User: The target is a DtxR-family iron-dependent repressor from Bacillota, possibly just one domain of it.
Target sequence: MQIKESAENYLEMILILKEQIGRVRSIDIANELGFTKPSVSVAMKKLREGGYIHVDENGYITLEEKGYEIASQIYDRHQTLTNLLVSAGVSKDTAAKDACKIEHVISSESYQCIKRYFLQNK
Starting 64-residue minibinder: PEPDFSKMTLEQFRAYFRARNRAAEAAGEDDDDPGSPIGPYKAALRILLENNPEAKRAWLRRRR
How does the binder sit?

Model: Every structure and outcome here is a computer prediction, with nothing measured in a lab. The binder's first helix runs along target residues N31 to T36. Its second lays I38 and Y41 on a patch including target Y10, M13 and L33, then continues toward target Q79 and A96. Its third meets target I16 and Q20. This design is our first baseline.

User: Binder N21 hydrogen-bonds to target L33's backbone, R46 bonds to target Q79, and R63 grazes target E19 and Q20. Is N21V/R46H/R63K harmful or helpful to the complex?

Model: Very harmful, by prediction, and no reliable pose emerges. Valine cannot make asparagine's side-chain bond and histidine lacks arginine's reach, but either explanation is conjecture.

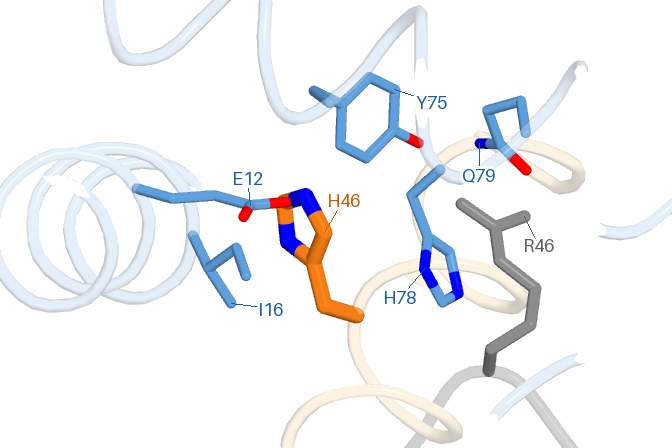
R46H on the earlier design's pose near target H78 and Q79, with the old side chain gray, the new one orange and target residues blue. In every panel, a dashed line is a polar contact in that particular model; the text goes by what most predictions agree on, which may be fewer bonds.

User: Binder P34 brushes target F35, and R46 bonds to target Q79. Would P34R/R46K be a gain or a loss?

Model: Neither is predicted, so the baseline stays. Binder R34 makes a backbone hydrogen bond with target Y10 and touches S39. Binder K46 bonds to target Q79 and N83, suggesting lysine can do arginine's job here.

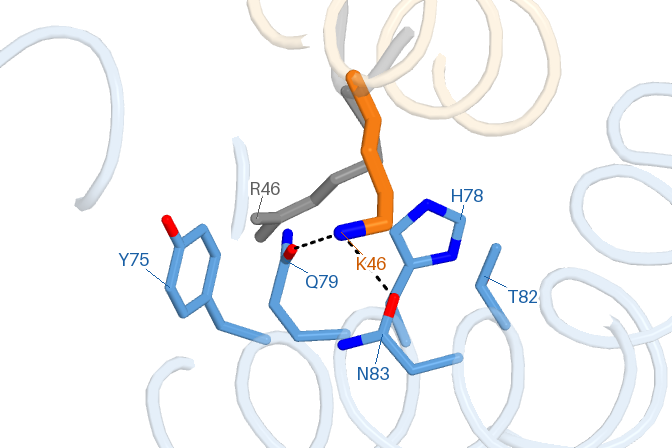
R46K beside target Q79, T82 and N83.

User: Binder E29, in a loop, has no lasting target contact, and P34 only skims target F35. Predict the outcome of E29A/P34R on complex formation.

Model: It is predicted to be about unaffected, and the baseline stands. Neither new side chain engages the target steadily, which may explain why.

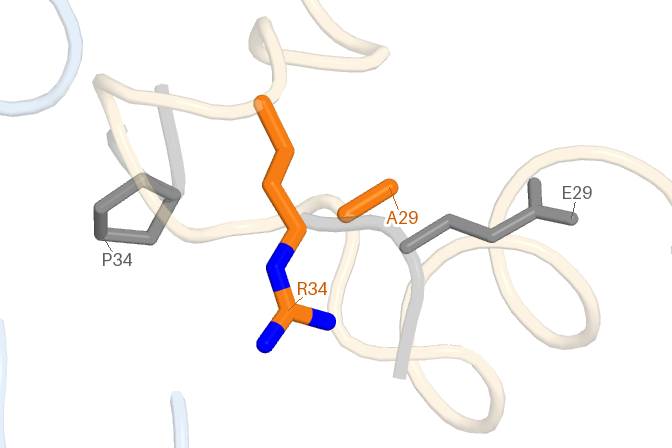
P34R and E29A, with the old binder laid onto the new pose and no target residue close enough to draw.

User: Binder Y41 lies on target M13, E32 and L33, hydrogen-bonding to E32. Binder K42 bonds to target N9 and forms salt bridges with E12 and E103. Does Y41W/K42R make a weaker binder?

Model: No, a stronger one in the model, and it becomes the baseline. Binder W41 gives up the hydrogen bond but adds target I16 to its packing. Binder R42 trades lysine's partners for target I16, H78 and a bond to Q79. The larger side chains probably cover this surface better, though their contributions cannot be separated.

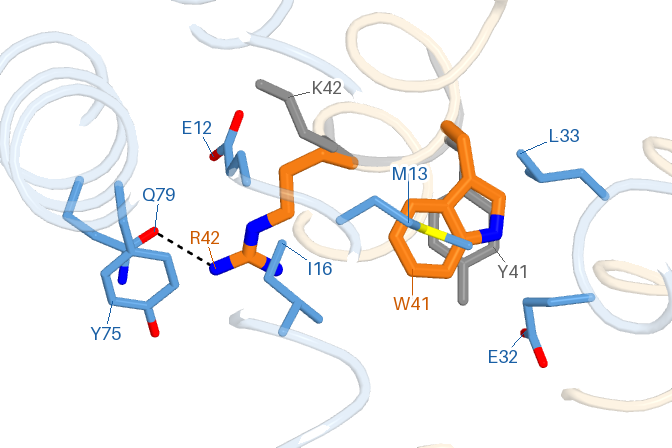
K42R and Y41W among target M13, I16, L33 and Q79.

User: Binder W41 now covers target M13, I16, E32 and L33, while R46 bonds to target Q79 and N83. Does W41K/R46L favour binding or disfavour it?

Model: It is predicted to disfavour it heavily, leaving no dependable pose. Lysine brings charge to a largely greasy patch and leucine cannot hydrogen-bond through its side chain, so both are suspects.

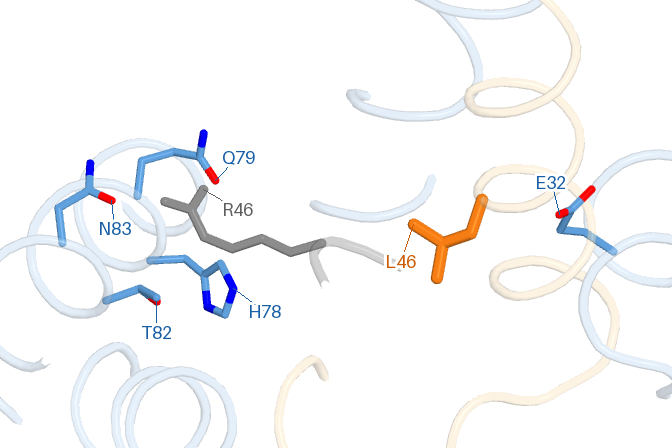
R46L on the earlier design's pose, near target Q79, T82 and N83.

User: Binder I38 nestles against target N9, Y10, M13 and L33, and R42 against target I16, H78 and Q79. Is the I38P/R42P mutant a stronger binder?

Model: No, it is predicted to be weaker, with an uncertain placement. Proline lacks the backbone NH that a helix needs, so these substitutions may distort the second helix as well as remove contacts.

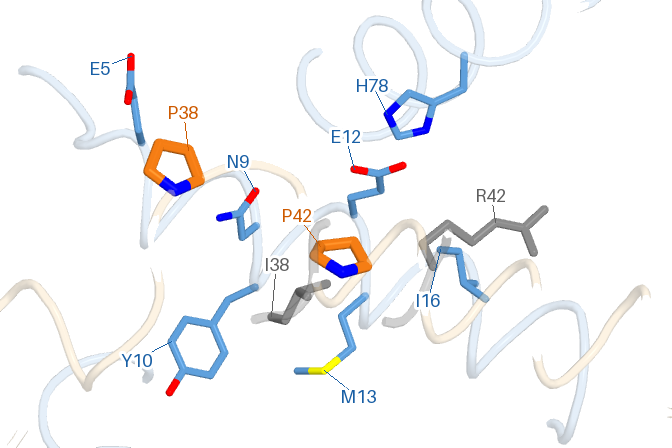
R42P and I38P near target N9, Y10, M13 and I16.

User: Binder D30 grazes target F35, and W41 sits on the patch around target M13. Is D30F/W41K harmful or helpful?

Model: The prediction is very harmful, without a trustworthy pose. Both mutants containing W41K fare badly, which suggests lysine is a poor substitute for the ring, though it never appears alone.

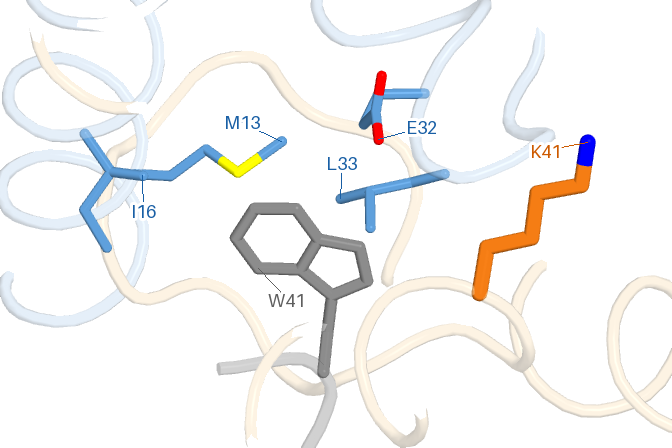
W41K on the earlier design's pose, facing target M13, I16, E32 and L33.

User: Binder A43 rests on target A96, and W41 reaches from target L33 to I16. Would W41Y/A43S be a gain or a loss?

Model: A predicted loss. Binder Y41 regains its bond to target E32 but misses I16, and binder S43 bonds to target A96's backbone. Binder R42 leaves target H78 and Q79 for E103. The added hydrogen bonds seem not to repay the lost contacts, and either substitution could be responsible.

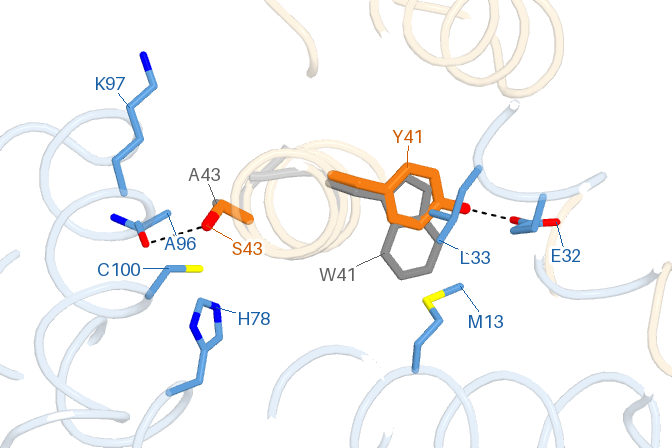
W41Y and A43S with target M13, E32, L33 and A96.

User: Binder D30 and G35 lightly touch target F35 and S6 respectively, and W41 covers target M13 and its neighbours. Predict the outcome of D30N/G35F/W41L.

Model: Complex formation is predicted to be strongly disfavoured, and no convincing pose is found. Leucine may be too small to replace tryptophan, or phenylalanine too bulky for glycine's place.

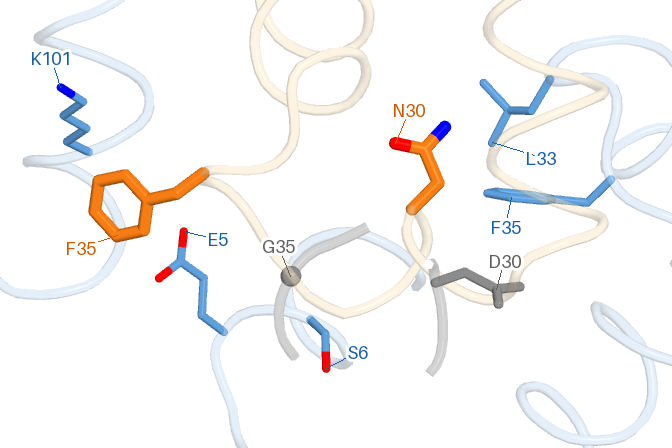
G35F and D30N on the earlier design's pose, near target E5, S6 and F35.

User: In this baseline, binder P34 has no steady contact and P37 leans on target F35. Does P34R/P37A weaken the binder?

Model: No, it is predicted to bind much more strongly and becomes the baseline. Both new residues touch target F35. Binder D33 gains a backbone bond to target Y10 and a salt bridge with target K46, although binder W41 loses target I16. Removing the prolines may let the start of the second helix settle better. Earlier mutants with P34R were neutral, which points toward P37A or the combination.

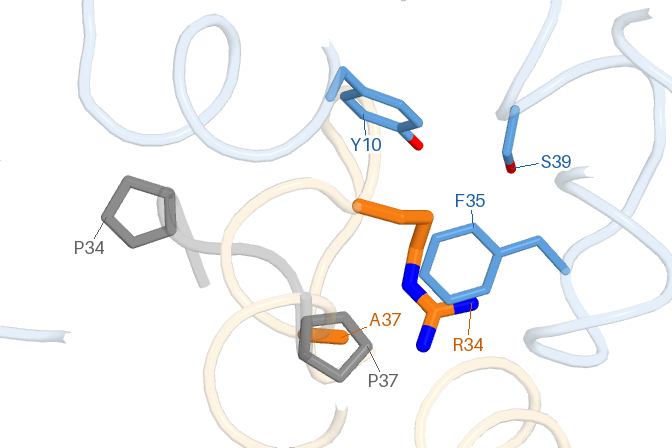
P34R and P37A near target Y10, F35 and S39, with the old binder laid onto the new pose.

User: Binder I38 touches target N9, Y10, M13, L33 and F35. Binder R42 pairs with target E12, bonds to Q79 and lies against I16, H78 and C100. Does I38L/R42K favour binding?

Model: It is predicted to disfavour it sharply. Binder L38 loses target F35. Binder K42 has salt bridges to target E12 and E103 but misses I16, H78 and Q79. Both substitutions are conservative, so side-chain shape seems to matter beyond charge or greasiness.

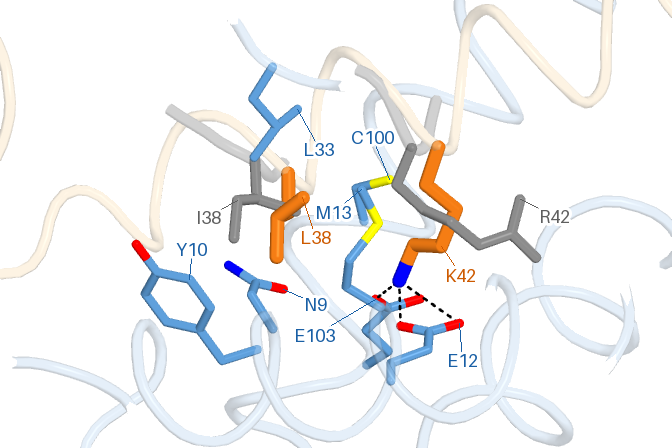
R42K and I38L among target Y10, E12, M13 and E103.

User: Binder R34 lies against target F35, and I47 against target D93 and A96. Is R34E/I47R a stronger binder?

Model: No, far weaker in the model. Binder E34 bonds to target S39, and binder R47 forms a salt bridge with target D93 but leaves A96. Binder D33 loses target Y10, A43 and K46. Another negative charge beside the binder's acidic loop may unsettle it, though I47R could also be at fault.

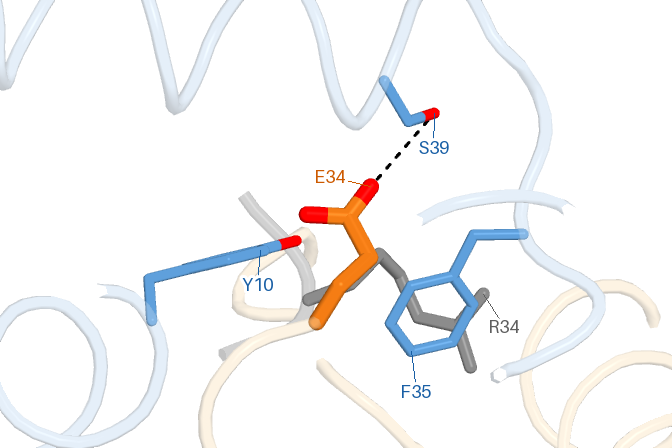
R34E beside target Y10, F35 and S39.

User: Binder R18 bonds to target N31's backbone, W59 meets target I16 and Q20, and R63 touches target I21. Is R18S/W59S/R63N harmful or helpful?

Model: It is predicted to be very harmful. The serines only skim the target, and binder N63 has no steady partner. These shorter side chains probably cannot span the gap, loosening the first and third helices together.

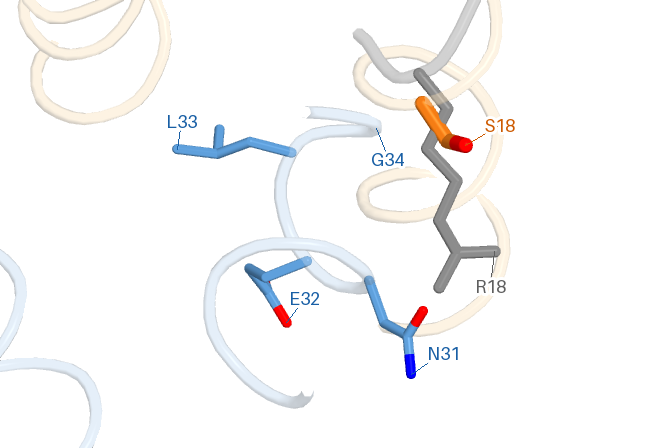
R18S next to target N31, E32, L33 and G34.

User: Binder E29 and A44 have no steady contacts, while R46 touches target H78 and T82 and bonds to Q79 and N83. Would E29A/A44G/R46K be a gain or a loss?

Model: A predicted gain, giving a new baseline. Binder A29 and G44 stay off the target, and binder K46 keeps only target T82. Binder E25 gains target F35 and a bond to T36's backbone. Binder D31 now pairs with target K46, while D33 loses contacts. The benefit may be indirect, since the substituted residues' own contacts don't explain it.

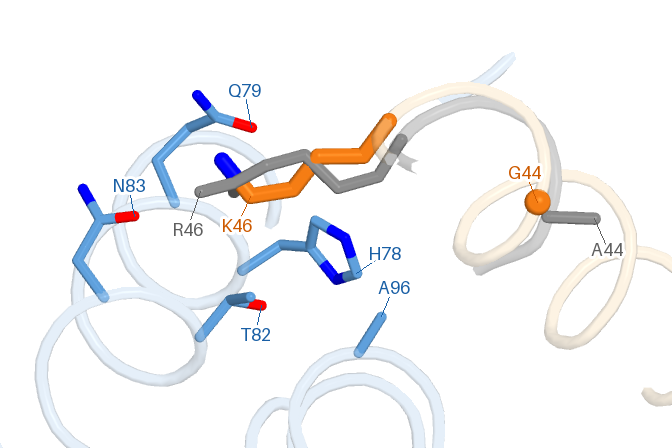
R46K and A44G near target Q79, T82 and A96.

User: Binder N21 bonds to target L33's backbone and touches F35, while R22 brushes target G34. Predict the outcome of N21Q/R22M.

Model: Complex formation is predicted to suffer greatly. Binder Q21 bonds to target S39 instead, and binder M22 finds no lasting partner. Binder R14 loses its salt bridge to target E32, and R18 its bond to N31. Glutamine's extra length may shift the first helix, though R22M could contribute.

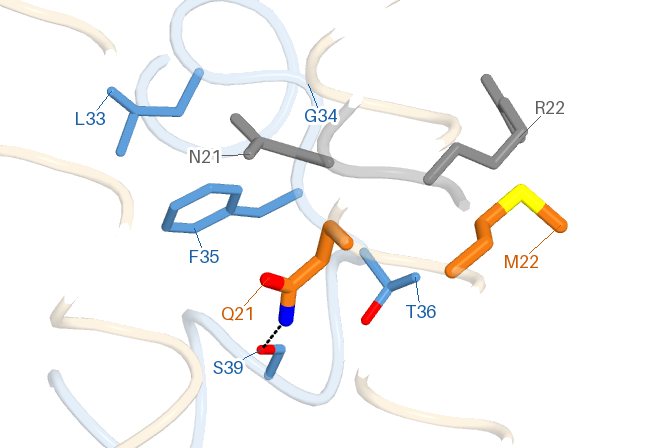
N21Q and R22M along target L33, G34, F35 and S39.

User: Binder E25 bonds to target T36 and S39, G35 bonds through its backbone to target N9, and I38 packs against target N9, Y10, M13 and L33. Does E25Q/G35Y/I38T make a weaker binder?

Model: Yes, much weaker by prediction. Binder Q25 loses target T36, and binder Y35 makes no steady contact. Binder T38 bonds to target N9 but leaves Y10 and M13, probably being too small and polar for that patch. Any of these could share the blame.

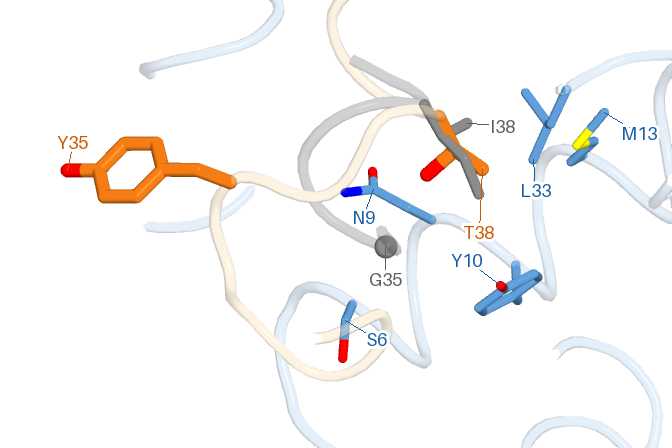
I38T and G35Y near target N9, Y10, M13 and L33.

User: Which design comes out best, and what does this target want?

Model: The best carries E29A/P34R/P37A/Y41W/K42R/A44G/R46K. Its interface is modelled with confidence, and it is predicted to bind far better than the starting design.
Final sequence: PEPDFSKMTLEQFRAYFRARNRAAEAAGADDDDRGSAIGPWRAGLKILLENNPEAKRAWLRRRR

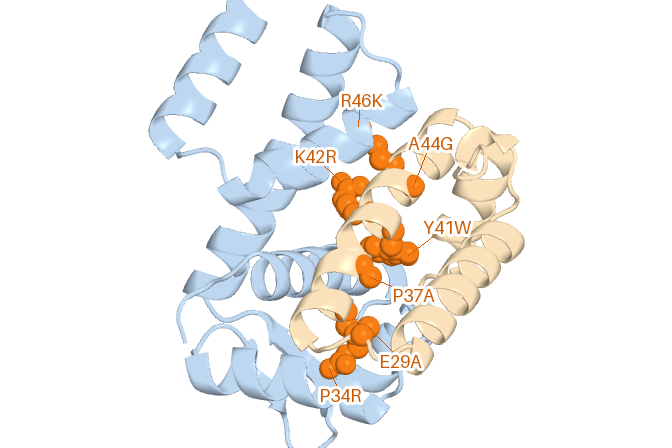
The final complex, with the target pale blue, the binder pale orange and side chains that differ from the start as orange spheres.

Substitutions always came in groups, so preferences at single positions are inferences. The predictions favour a hydrophobic centre, with binder I38 and W41 over target Y10, M13, I16 and L33, and binder R42 reaching target E12, H78 and Q79. They favour arginine and alanine over the prolines at binder 34 and 37, beside target F35, and accept lysine or arginine at binder 46.

At the edges, they favour keeping binder R18, N21 and E25, which hydrogen-bond to the target backbone from N31 to T36, with binder I47 against target A96 and binder W59 against target I16 and Q20. They argue against lysine or leucine at binder 41, aromatic rings at 35, proline at 38 or 42, and giving up packing for an extra polar bond.